Our target was shikimate kinase from a bacterium of the order Eubacteriales, an enzyme that phosphorylates shikimate on the route to the aromatic amino acids. The chain we worked with was this one: MKNIVLVGMPGSGKSTLGIVLSKSIHYGYIDSDSVIVAMRGKRLPELIEELGNDGFLDVEAQVNGMICADRCVISTGGSAIYRPDAIRKMKERGGVVVYLKIPYEEVERRLGDLKKRGVVLKKGYTLRDLYDERAPLYEAIADYTVELDNSSVEENAEKIRRTIVCEISEN

The binder was a nanobody, a single antibody domain that reaches its target mostly through three loops, CDR1, CDR2 and CDR3. I number both chains sequentially from the first residue shown, so these are not standard antibody numbers. We started from this sequence: EVQLVESGGGLVQPGGSLRLSCAASGGTFSNDYLGWFRQAPGKEREFVAAIFGNSNAKAYADSVKGRFTISADNSKNTAYLQMNSLKPEDTAVYYCAKISDDGDHDWGQGTLVTVSS

The site combined two strands, around G28 to I30 and I67 to C72, with a helix running through S34, V35, A38 and M39. Much of it was greasy, but the strands also offered backbone groups for hydrogen bonding, and positive charge sat nearby at R43, R71 and R93. In the starting design, CDR2 and the framework just after it lay along the strands, while CDR3 reached A38 and the loop at G41 to R43. Nobody made or tested any of these binders; the structures, and every effect on binding I describe, are computed.

The first candidate carried S55G, in CDR2. Engineered into the parent, which at this point was the starting design, the substitution was predicted to loosen binding. S55 had only grazed the target's G28, and G55 made no steady contact. The larger changes were next door: N56 lost its hydrogen bond to the backbone of D70, and Y60 lost its backbone pairing with M66. New contacts from N56 to C72 and from A57 to A69 probably did not make up for that. The parent stayed the starting design.

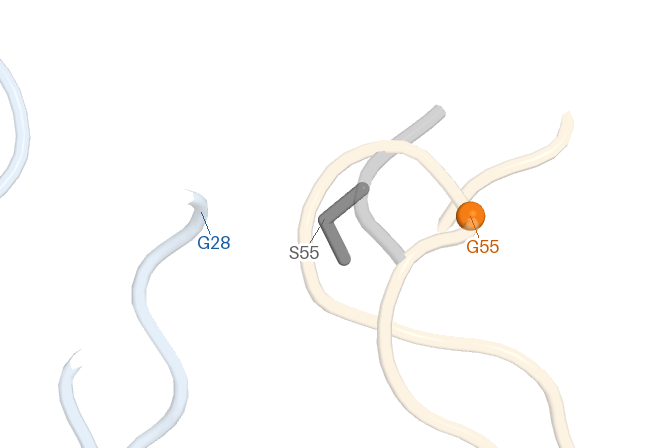
S55G in CDR2, with the old side chain in gray, the new one in orange and the target's G28 in blue. In every panel, a dashed line is a polar contact in that particular model; a bond that most other predictions lack is treated as absent in the text.

Next came G103N, in CDR3. The binder bearing it was predicted to underperform the parent by a wide margin. G103 had sat lightly against V37, G41 and K42 of the target. With asparagine there, the model no longer settled on a reliable arrangement, so there were no new contacts to interpret. A likely reason is that the added side chain had too little room. The parent was unchanged.

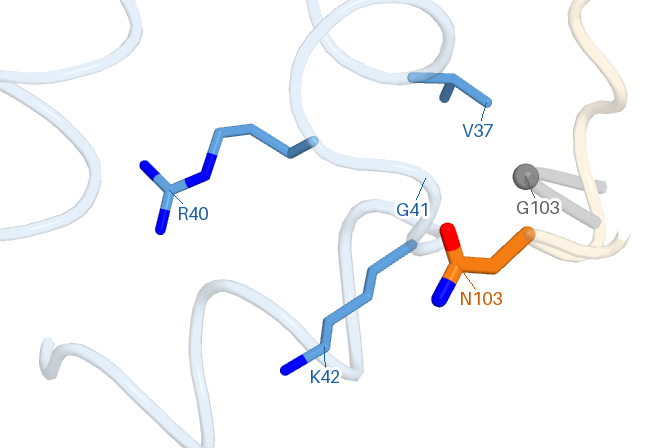
G103N in CDR3, shown with the target's V37, R40, G41 and K42.

The third candidate was I99L, also in CDR3. By prediction, it left the binder's hold on the target tighter than the parent's. Both isoleucine and leucine rested against A38, so the direct contact looked much the same. Elsewhere, the binder's K65 was no longer close to R93, another positive charge, and that relief may have helped. I99L was carried forward, and the design containing it became the new parent.

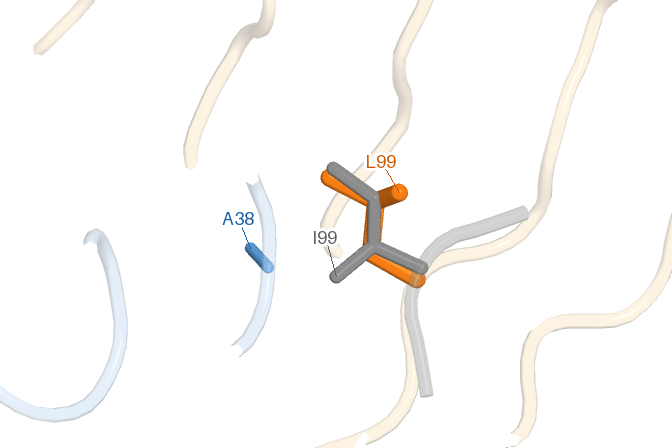
I99L in CDR3, beside the target's A38.

Then A59K, in CDR2. Relative to the parent, this candidate probably binds much worse, according to the prediction. A59 was a small residue tucked against M66. Lysine is long and charged, and with it the model found no dependable placement for the binder. Charge probably suited this greasy spot poorly. The I99L design remained the parent.

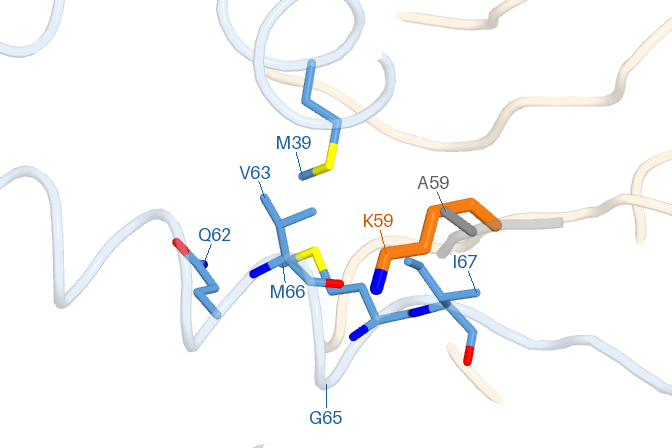
A59K in CDR2, laid onto the earlier design's pose, with the target's M39, Q62, V63, G65, M66 and I67.

The next substitution, S30F, was in CDR1. Engineered into the parent, it was predicted to tighten binding. Neither the serine nor the phenylalanine made steady contact with the target, so any benefit was indirect. Elsewhere, N56 gained a hydrogen bond to the backbone of R71 and D102 came to rest against R43, although K65 was again close to R93. The contacts do not show how residue 30 would bring this about. S30F was kept, and the parent now carried both I99L and S30F.

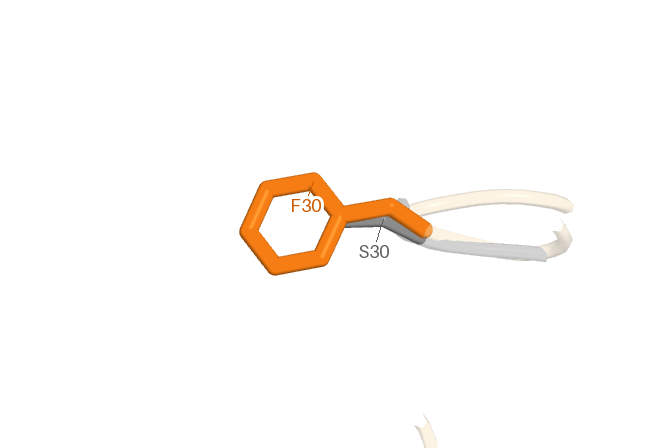
S30F in CDR1, where no target residue is close enough to be drawn.

N56R returned to CDR2. The binder bearing it was predicted to underperform the parent. In the parent, N56 paired backbone to backbone with D70, and its side chain bonded to the backbone of R71. Arginine kept the second bond but lost the first, and it put its positive charge close to that of R71. Repulsion between the two probably contributed. The parent stood.

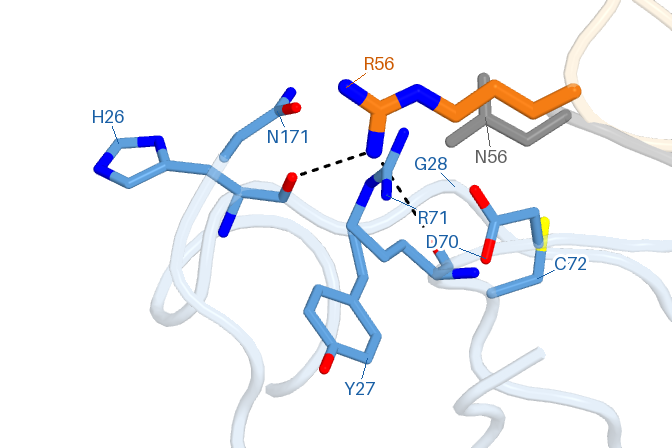
N56R in CDR2, with the target's H26, Y27, G28, D70, R71, C72 and N171.

D32F, in CDR1, was the next candidate. It was predicted to leave the hold on the target looser than the parent's. Like position 30, position 32 made no steady contact before or after. F47 picked up M66, but N56 lost its bond to the backbone of R71, which may account for part of the drop. The parent did not change.

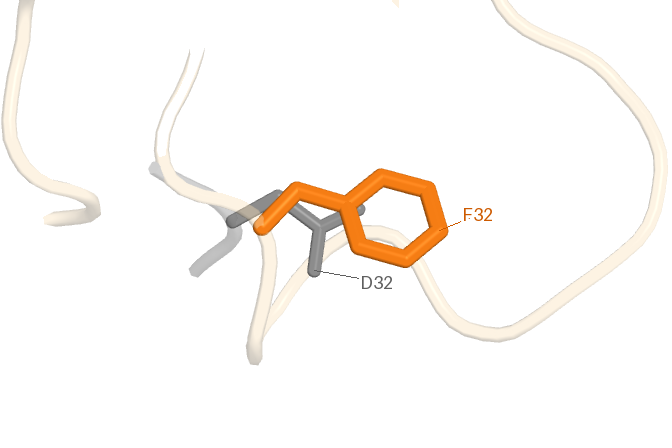
D32F in CDR1, where no target residue is close enough to be drawn.

In CDR3, we then looked at H105N. Relative to the parent, it probably binds much worse, as modelled. H105 hydrogen-bonded to the backbone of A38 and lay against both A38 and G41. N105 did no more than brush A38. Asparagine is also polar, but it is smaller and has no ring, and that probably left it short of what histidine had provided. The N56 bond to R71 disappeared as well. The parent was retained.

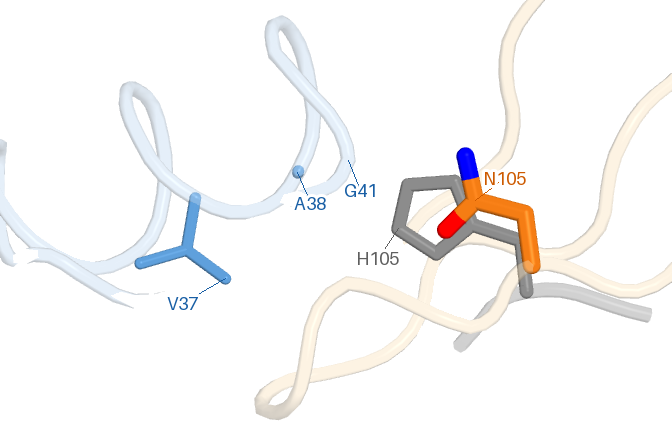
H105N in CDR3, with the target's V37, A38 and G41.

D101T was another CDR3 substitution. Engineered into the parent, it was predicted to loosen binding. The aspartate had made slight contact with V37, and the threonine made slight contact with S34 and V37, so little changed at the position itself. The losses were elsewhere: N56 gave up its bond to R71, and D102 its contact with R43. Why this substitution would disturb them, the contacts do not say. We kept the same parent.

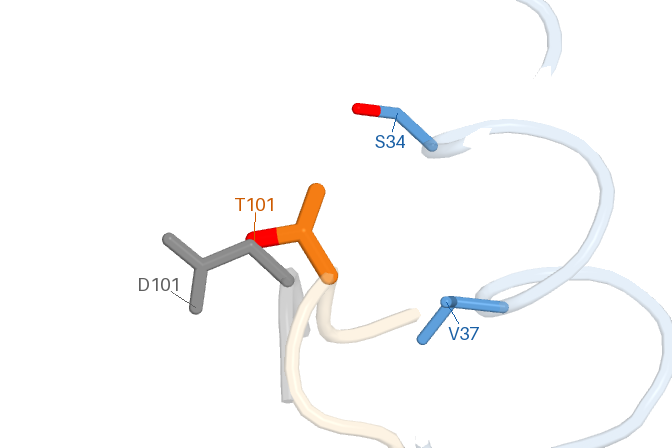
D101T in CDR3, with the target's S34 and V37.

The candidate after that carried A57V, in CDR2. It was predicted to underperform the parent by a wide margin. A57 rested on I30, while V57 reached both I30 and C72, and F52 gained A38. Yet Y33 came away from I30, and N56 lost its bond to R71. The bulkier valine probably disturbed its neighbors more than its own contact was worth. The parent held its place.

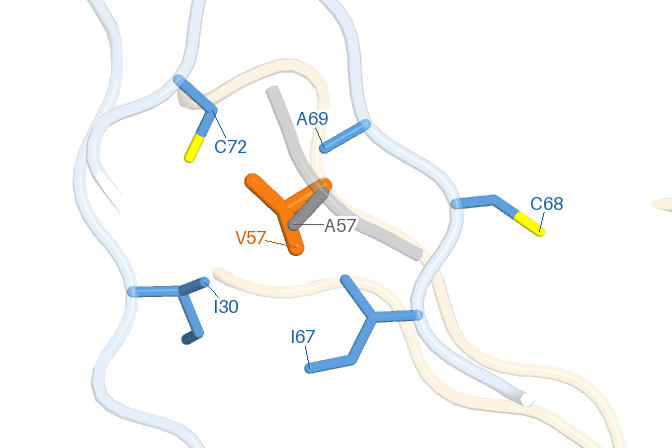
A57V in CDR2, with the target's I30, I67, C68, A69 and C72.

F52I tested the CDR2 phenylalanine. By prediction, it left the binder's hold much looser than the parent's. F52 had covered I30 and V35; I52 touched V35 and I67 instead. F47 gained M66, but Y33 lost I30 and N56 lost R71. Isoleucine is greasy too, but it lacks the flat aromatic ring, which probably mattered here. The parent was not replaced.

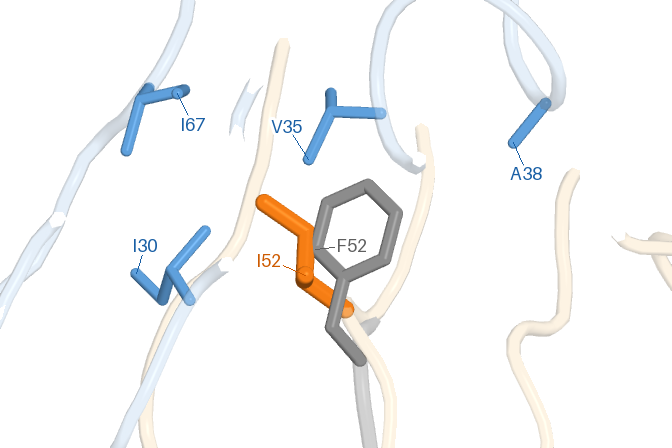
F52I in CDR2, with the target's I30, V35, A38 and I67.

A59I took position 59 in a hydrophobic direction. Relative to the parent, it probably binds much worse, the prediction says. Isoleucine touched V35, M66 and I67, where alanine had touched only M66. In exchange, A57 lost I30, K65 lost its bond to the backbone of G65, and N56 lost R71. The extra bulk was probably the problem. The parent carried on.

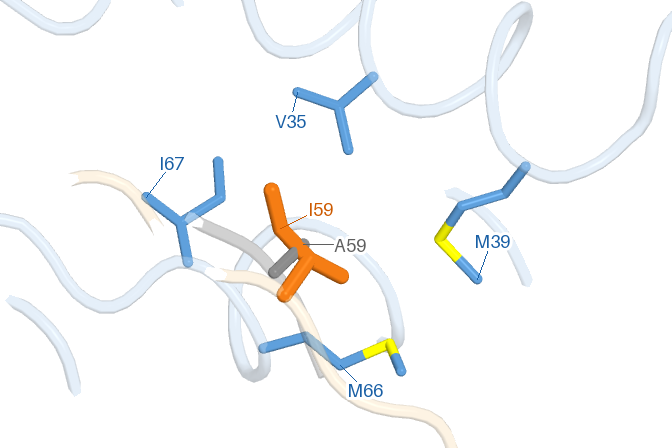
A59I in CDR2, with the target's V35, M39, M66 and I67.

N56F put an aromatic ring at position 56. Engineered into the parent, it was predicted to loosen binding. Both hydrogen bonds, to D70 and to R71, were gone, and F56 only skimmed C68. F47 gained M66 and F52 gained A38, while Y33 lost I30. A greasy ring probably could not replace the polar bonding. The parent was left as it was.

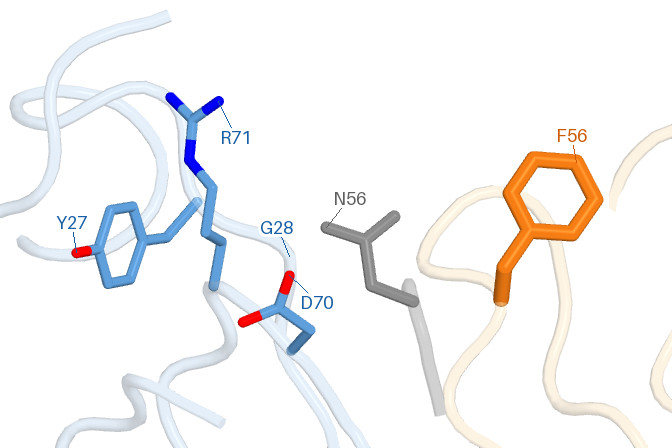
N56F in CDR2, with the target's Y27, G28, D70 and R71.

F52L came back to position 52. The binder bearing it was predicted to fall far short of the parent. Leucine, like isoleucine before it, touched V35 and I67 and lost I30. Y33 shifted from I30 to S34 and V35, and N56 again lost R71. Once more, the missing ring is the likeliest reason. The parent remained.

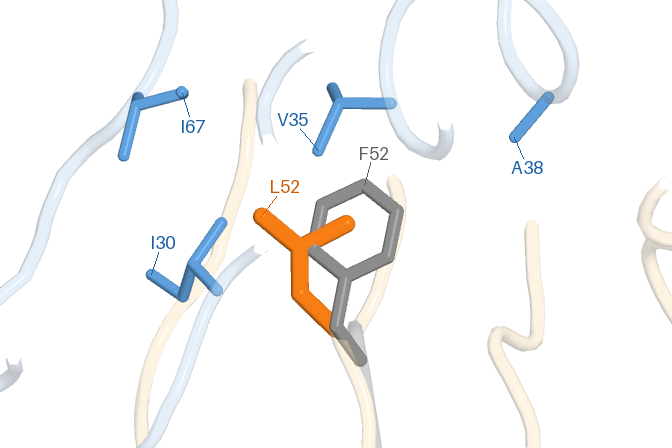
F52L in CDR2, with the target's I30, V35, A38 and I67.

Y33T was in CDR1. It was predicted to leave the hold looser than the parent's. Y33 had rested on I30, whereas T33 made no steady contact. S55 gained G28, but N56 lost R71. Threonine was probably too small to fill the tyrosine's place. The parent stayed put.

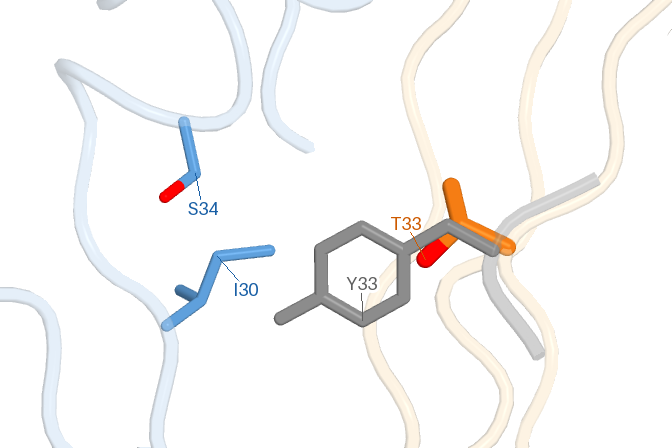
Y33T in CDR1, with the target's I30 and S34.

Y33W kept an aromatic residue at position 33. Relative to the parent, it probably binds worse, by the same kind of prediction. Here the whole binder was placed differently: W33 hydrogen-bonded to the backbone of I81 and lay against Y82, P84, L137 and I141. This therefore says little about how tryptophan would behave at the original site. The parent was kept.

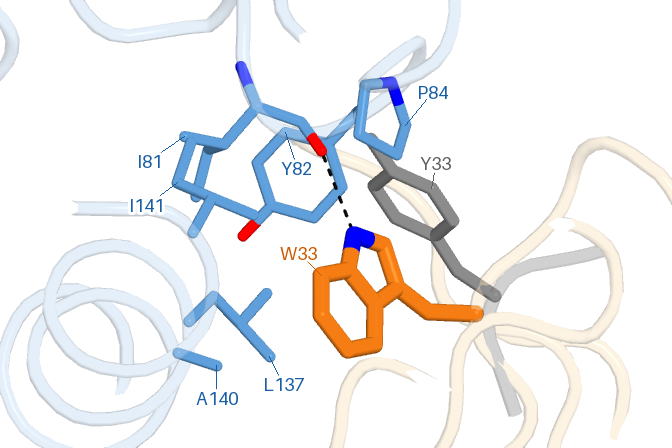
Y33W in CDR1, with the old binder laid onto the new pose and the target's I81, Y82, P84, L137, A140 and I141.

That left the parent with I99L and S30F as the best design overall, predicted to bind far better than the starting one. Its sequence was this: EVQLVESGGGLVQPGGSLRLSCAASGGTFFNDYLGWFRQAPGKEREFVAAIFGNSNAKAYADSVKGRFTISADNSKNTAYLQMNSLKPEDTAVYYCAKLSDDGDHDWGQGTLVTVSS

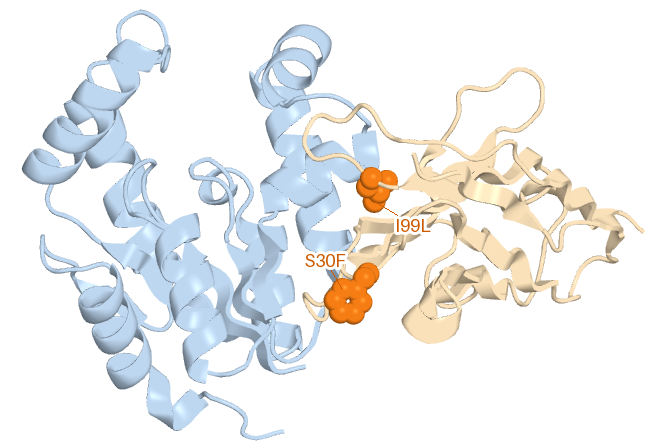
The whole final complex, with the target in pale blue, the binder in pale orange and the side chains that differ from the start as orange spheres.

So what did this target seem to want from a binder? The predictions favored a phenylalanine at 52, lying over I30 and V35, since both aliphatic replacements were much worse. They favored alanine at 57 and 59, where every larger side chain tried cost a great deal, even when it added contacts. At 56 they favored asparagine, bonded to the D70 and R71 strand; a positive charge or a greasy ring there did worse. Histidine suited 105, against A38 and G41, and tyrosine suited 33, against I30, though the tryptophan result came from another pose.

In CDR3, leucine was preferred to isoleucine at 99, and glycine to asparagine at 103. Serine at 55 and aspartate at 32 and 101 were also better kept, for reasons the contacts only partly show. Phenylalanine at 30 helped without touching the target, so I would treat that as an observation and not a rule. K58, Y60, K65 and D102 also contributed contacts, but we never varied them. In the final model, D102 formed a salt bridge with R43, which fits a preference for negative charge there. What the predictions advised against was bulk at the small CDR2 positions, and added positive charge beside R71.